# Designing an antibody Fv against a DUF6455 domain-containing protein from Rhodobacterales

Target sequence: MPGDRAQDACEEWDMPGTKTLKEHDALMTRMARLVGTDLEEAELRGDLSPEMRHDMLSRCVGCSAPQDCAHFLDTTNIAESTPDYCRNGMVLMALRDI

Starting design, with VH and VL each numbered sequentially: VH: QVQLVQSGAEVKKPGESVKVSCKASGYTFTRDWMHWVRQAPGQGLEWMGWIDPYDGHTQYNEKFKGRVTITADKSTSTAYMELSSLRSEDTAVYYCARENGVLDYWGQGTTVTVSS VL: DIQMTQSPSSLSASVGDRVTITCKASQNILNLLAWYQQKPGKAPKLLISSASTLQSGVPSRFSGSGSGTDFTLTISSLQPEDFATYFCQQIVLYPLTFGQGTKVEIK

All structures and outcomes here are computed predictions, and none has been measured in an experiment.

Step 1. Does D to N at VH position 32 make a better or a worse binder? Result: A worse one, the prediction says. Both side chains in this CDR-H1 position only graze target R87, and VL L30 loses its packing against target M52. Asparagine removes a negative charge near an arginine, which may weaken an attraction that needs no close contact. The starting sequence remains the working design.

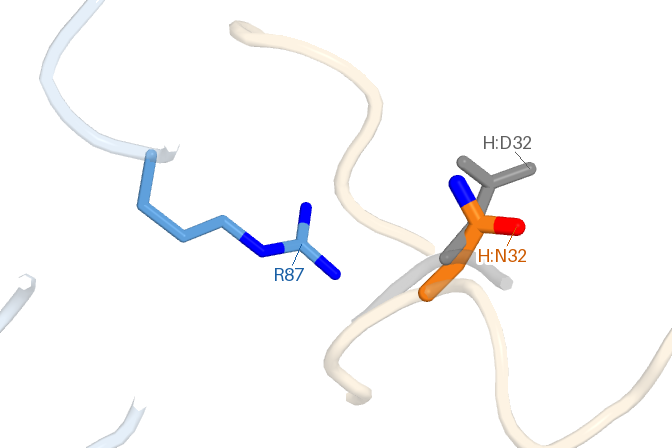
D to N at VH position 32 beside target R87, with the old side chain gray, the new one orange and target residues blue. Only one of the repeated predictions is pictured each time, with dashes for its possible hydrogen bonds; a bond that most other predictions lack is treated as absent in the text.

Step 2. Is there any binding benefit from Y to G at VH position 54 together with G to Q at VH position 101? Result: Yes, a predicted benefit. In CDR-H2, glycine gives up the tyrosine's packing on target S64, while VH D52 gains a hydrogen bond to that serine's backbone. In CDR-H3, G101 hardly reached target M90, whereas glutamine packs against it and hydrogen-bonds to the backbone of target D84 and C86. An amide suits exposed loop backbone, but neither substitution is tested alone. Both enter the working design.

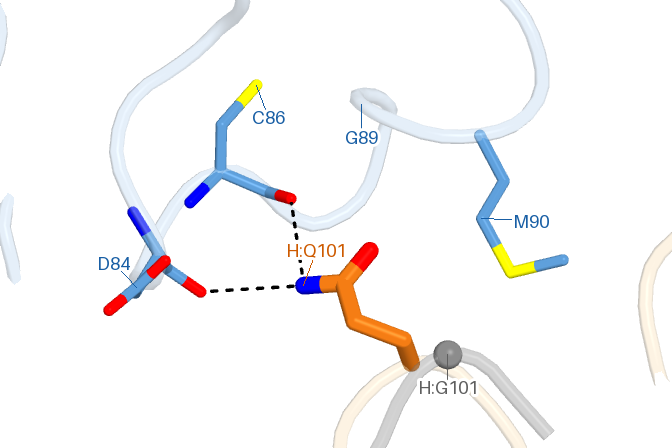
G to Q at VH position 101, with target D84, C86, G89 and M90.

Step 3. Do N to M at VL position 31 and L to M at VL position 93 affect how the binder holds the target? Result: They don't appear to in the model. M31 in CDR-L1 packs on target A94 and I98, where asparagine only brushed A94. M93 in CDR-L3 keeps the leucine's contacts with target E51 and M52 but loses D55, and the backbone of VL V92 gains a hydrogen bond to target R59. Gains and losses may cancel, and neither substitution is kept.

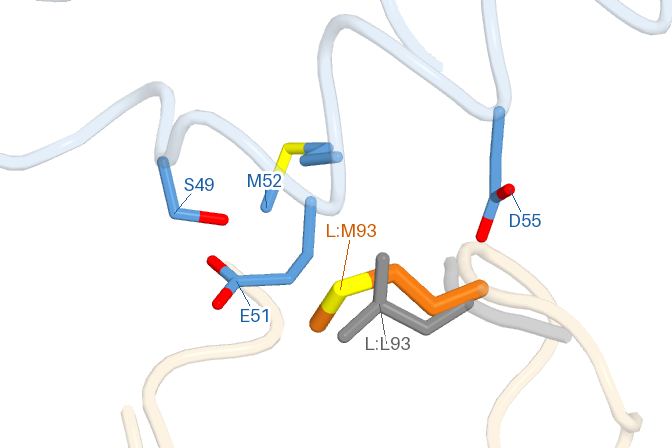
L to M at VL position 93, with target S49, E51, M52 and D55.

Step 4. True or false: D to S at VH position 52, with E to D at VH position 99, strengthens binding? Result: True, predicted binding improves. D52 hydrogen-bonded to target S64, while the smaller serine sits against target G62 and bonds to its backbone. VH W33 also bonds to that backbone, the backbone of VH R31 picks up target S64, and VH H57 packs on target V61. In CDR-H3, D99 keeps the backbone hydrogen bond to target R87 but lacks the glutamate's salt bridge in this model. A closer fit around target G62 may explain the gain, though the substitutions share the credit. Both are carried forward.

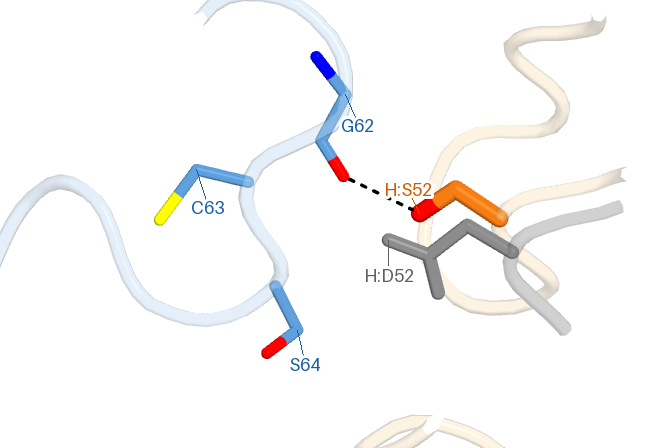
D to S at VH position 52, with target G62, C63 and S64.

Step 5. Would T to S at VH position 30 and V to L at VH position 102 tighten or loosen the grip? Result: Neither, going by the prediction. Threonine and serine both lie at the fringe of target S64, and leucine packs on target M90 as valine did. The extra carbon finds no new partner, and the working design stays as it is.

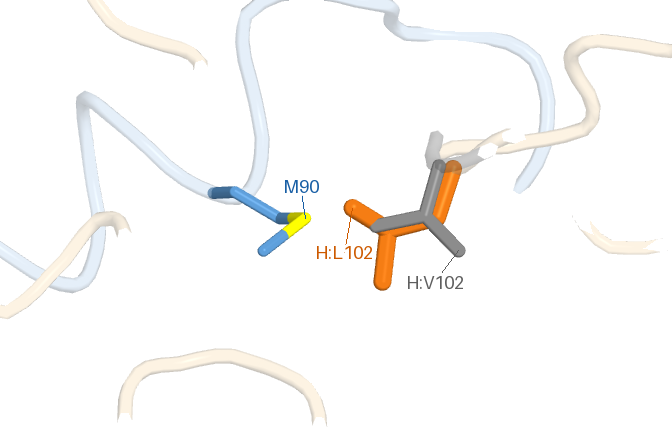
V to L at VH position 102, with target M90.

Step 6. Is V to I at VL position 92 expected to raise or lower affinity? Result: It is expected to do neither. Both branched, nonpolar side chains rest on target M52, so either seems adequate there. Elsewhere, VH Q101 stops packing on target M90 without an evident cost. Valine stays.

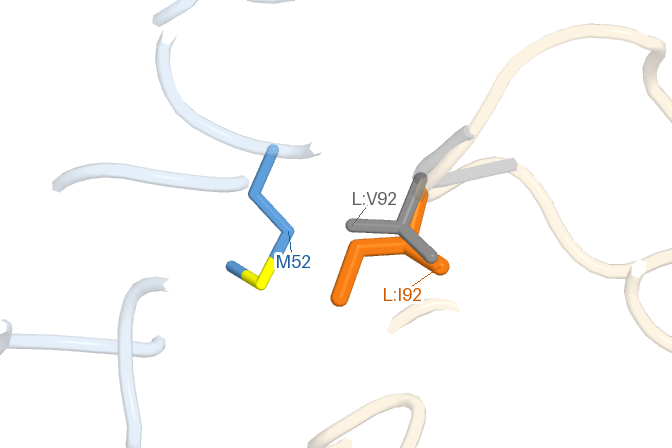
V to I at VL position 92, with target M52.

Step 7. Does D to V at VH position 55 turn this into a better or a worse binder? Result: A better binder, as modelled. The aspartate in CDR-H2 skimmed target V61 and C63, and valine makes only light contact along target V61 to S64. The clearer changes are next door: VH H57 hydrogen-bonds to the side chain and backbone of target S58, and VH Q59 also bonds to that serine. VH Q101 loses its packing on target M90. Removing a charge that had no partner may let CDR-H2 settle against the target. V55 joins the working design.

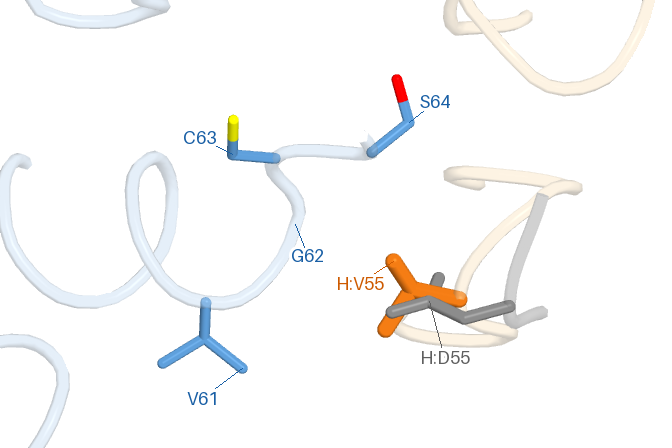
D to V at VH position 55, with target V61, G62, C63 and S64.

Step 8. Does binding gain anything from D to G at VH position 99 and N to S at VL position 31? Result: No predicted benefit, and no harm. In the current working design, D99 makes both a salt bridge and a backbone hydrogen bond with target R87, and glycine makes neither. VH Q101 loses its bonds to target D84 and C86, and VH R31 its bond to target S64. Perhaps in compensation, VH N100 packs on target R87 and VL Y94 hydrogen-bonds to target R59. VL S31, like asparagine, scarcely meets target A94. The pair is set aside.

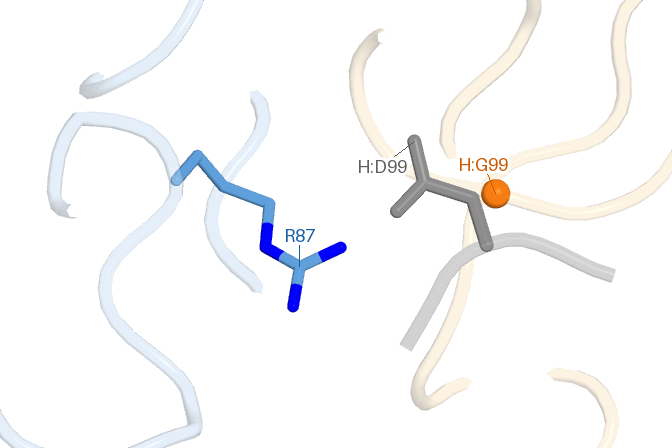
D to G at VH position 99, with target R87.

Step 9. On the present working design, does V to I at VL position 92 affect binding? Result: It doesn't seem to, according to the model. Isoleucine again takes over the valine's packing on target M52, and its added bulk reaches nothing new. Valine is retained.

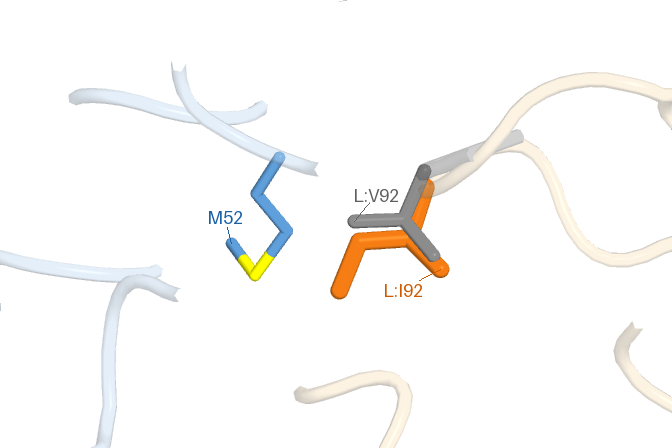
V to I at VL position 92, next to target M52.

Step 10. True or false: W to D at VH position 33, with V to I at VL position 92, strengthens binding? Result: False; predicted binding is essentially unchanged. The CDR-H1 tryptophan lay against target R59, G62 and R87 and bonded to the G62 backbone. Aspartate keeps only R87, forming a salt bridge while VH D99 loses its own, so one acid seems to replace another. VH W50 and V55 gain packing on target S58 and G62 respectively, and VL I92 still rests on target M52. The working design is unchanged.

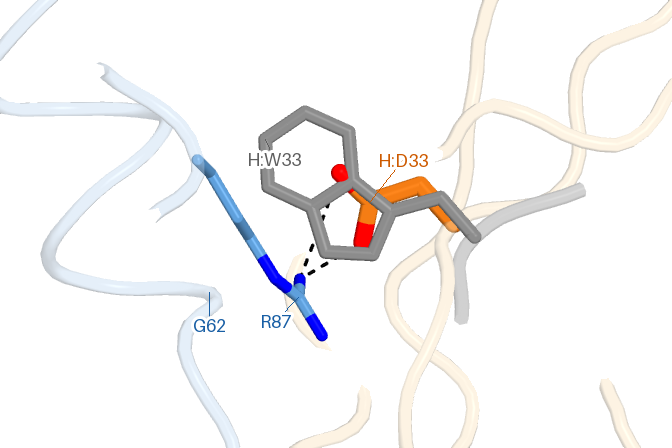
W to D at VH position 33, with target G62 and R87 and the old binder laid onto the new pose.

Step 11. Would W to G at VH position 33, with V to I at VL position 92, tighten or loosen the hold? Result: Neither, the model suggests. Glycine gives up the ring's packing and hydrogen bond, leaving a faint touch on target R87, while VL I92 stays on target M52. VH H57 and D99 lose hydrogen bonds involving the backbone, but VH V55 packs on target G62 and VH Q59 bonds to target D55. These shifts do not fully explain why so large a side chain can go. Neither substitution is adopted.

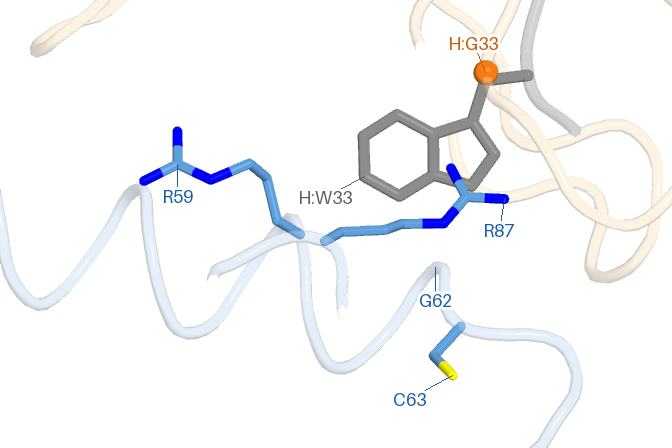
W to G at VH position 33, with target R59, G62, C63 and R87.

Step 12. Are Q to L at VH position 101 and V to R at VL position 92 expected to enhance or reduce affinity? Result: They are expected to reduce it greatly, and the binder takes a different pose. Q101 bonded to the backbone of target D84 and C86, but L101 only grazes target R33 and I78. V92 packed on target M52, whereas R92 makes backbone-to-backbone bonds with target N77 and I78. Leucine's side chain cannot hydrogen-bond, and arginine brings charge to a nonpolar contact. Either could contribute, although step 8 lost the glutamine's bonds without harm. Both are discarded.

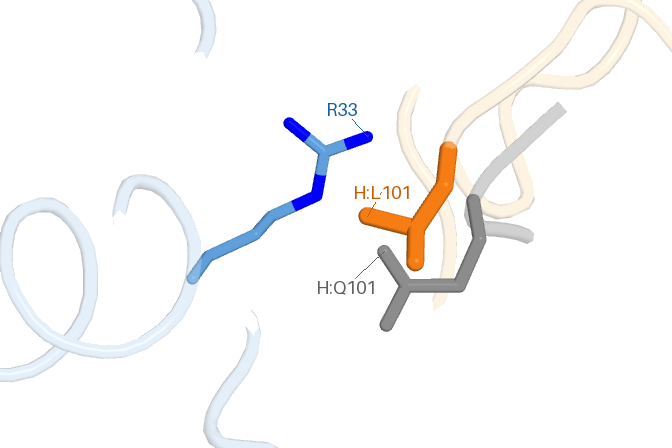
Q to L at VH position 101, with target R33 and the old binder laid onto the new pose.

Step 13. Is the binder better or worse with S to I at VL position 50? Result: Neither; its predicted binding stays comparable. The CDR-L2 serine barely reached target M90, and isoleucine packs against it. VH V102, VL L32 and VL I91 already cover that methionine, so further contact may add little. Serine stays.

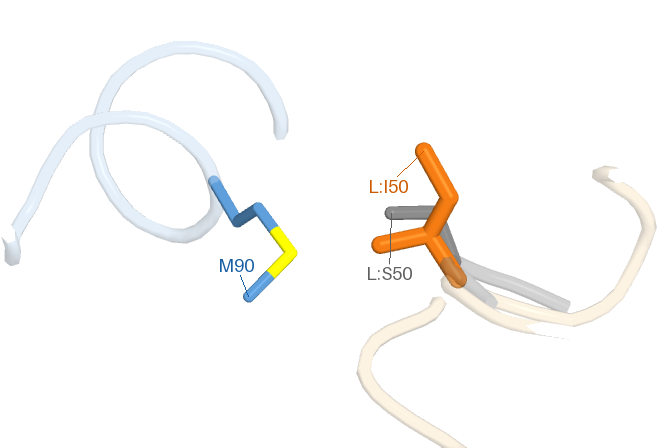
S to I at VL position 50, with target M90.

Step 14. Is there a binding benefit from L to I at VL position 30 and I to L at VL position 91? Result: None is predicted, nor any penalty. I30 keeps the packing on target A94 and L95 and adds I98, while L91 loosens the contact with target M90 and just brushes target R59. These isomer swaps seem merely to redistribute nonpolar contact, and they are not kept.

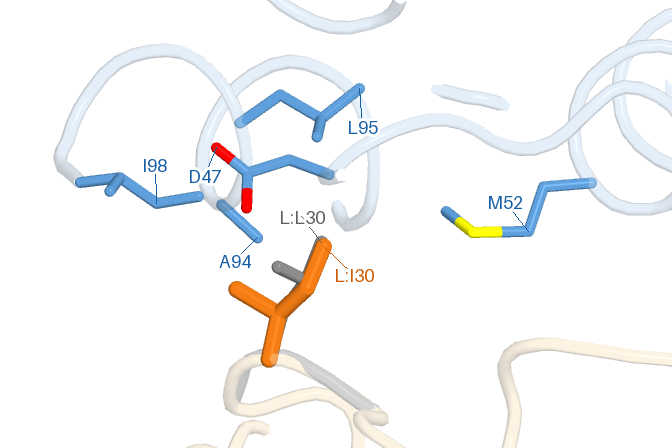
L to I at VL position 30, with target D47, M52, A94, L95 and I98.

Step 15. Do D to E at VH position 32 and V to T at VH position 102 affect binding? Result: They don't appear to in the prediction. By now D32 forms a salt bridge with target R87, and glutamate preserves it. Together with step 1, this suggests that charge matters more than length here. Threonine, shaped much like valine, still packs on target M90. The working design stands.

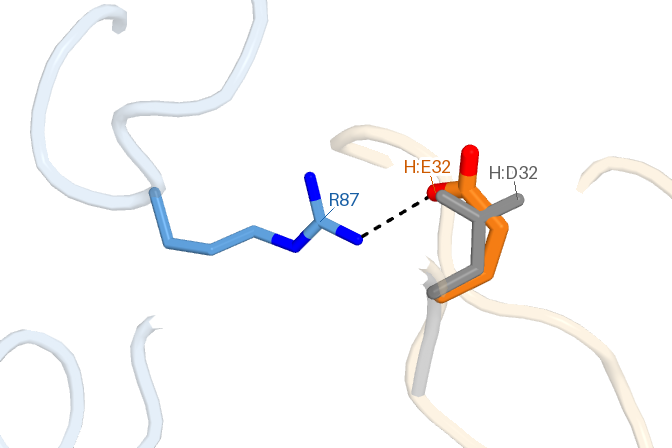
D to E at VH position 32, with target R87.

The best design comes from step 7 and is predicted, with a confidently modelled interface, to bind far better than the start. All its substitutions are in VH: D to S at position 52, Y to G at position 54, D to V at position 55, E to D at position 99 and G to Q at position 101.

Final design: VH: QVQLVQSGAEVKKPGESVKVSCKASGYTFTRDWMHWVRQAPGQGLEWMGWISPGVGHTQYNEKFKGRVTITADKSTSTAYMELSSLRSEDTAVYYCARDNQVLDYWGQGTTVTVSS VL: DIQMTQSPSSLSASVGDRVTITCKASQNILNLLAWYQQKPGKAPKLLISSASTLQSGVPSRFSGSGSGTDFTLTISSLQPEDFATYFCQQIVLYPLTFGQGTKVEIK

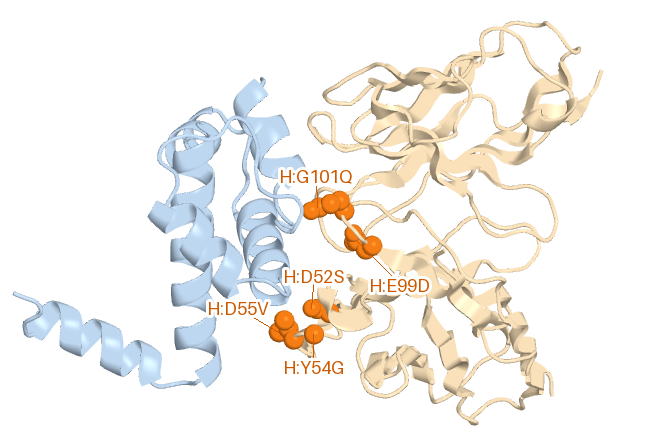
The whole final complex, with the target pale blue, the binder pale orange and side chains that differ from the start as orange spheres.

Against this target, the predictions favor a CDR-H2 that fits closely along target S58 to S64. That means small residues at VH positions 52 and 54, uncharged valine at 55, and hydrogen-bonding H57 and Q59 facing target S58. Near target R87 they favor an acid at VH position 32, while the acid at 99 and the tryptophan at 33 each prove replaceable. Glutamine at VH position 101 suits the loop backbone of target D84 and C86.

The target's helical patch of M52, M90, V91, A94 and L95 is best met with medium-sized, mostly nonpolar side chains at VL positions 30, 32, 91, 92 and 93 and VH position 102, with VL Y94 alongside on target D55 and R59. Extra bulk around this patch brings no predicted gain. The models argue against neutralizing VH D32, restoring aspartate at VH position 55 and, above all, pairing leucine at VH position 101 with arginine at VL position 92.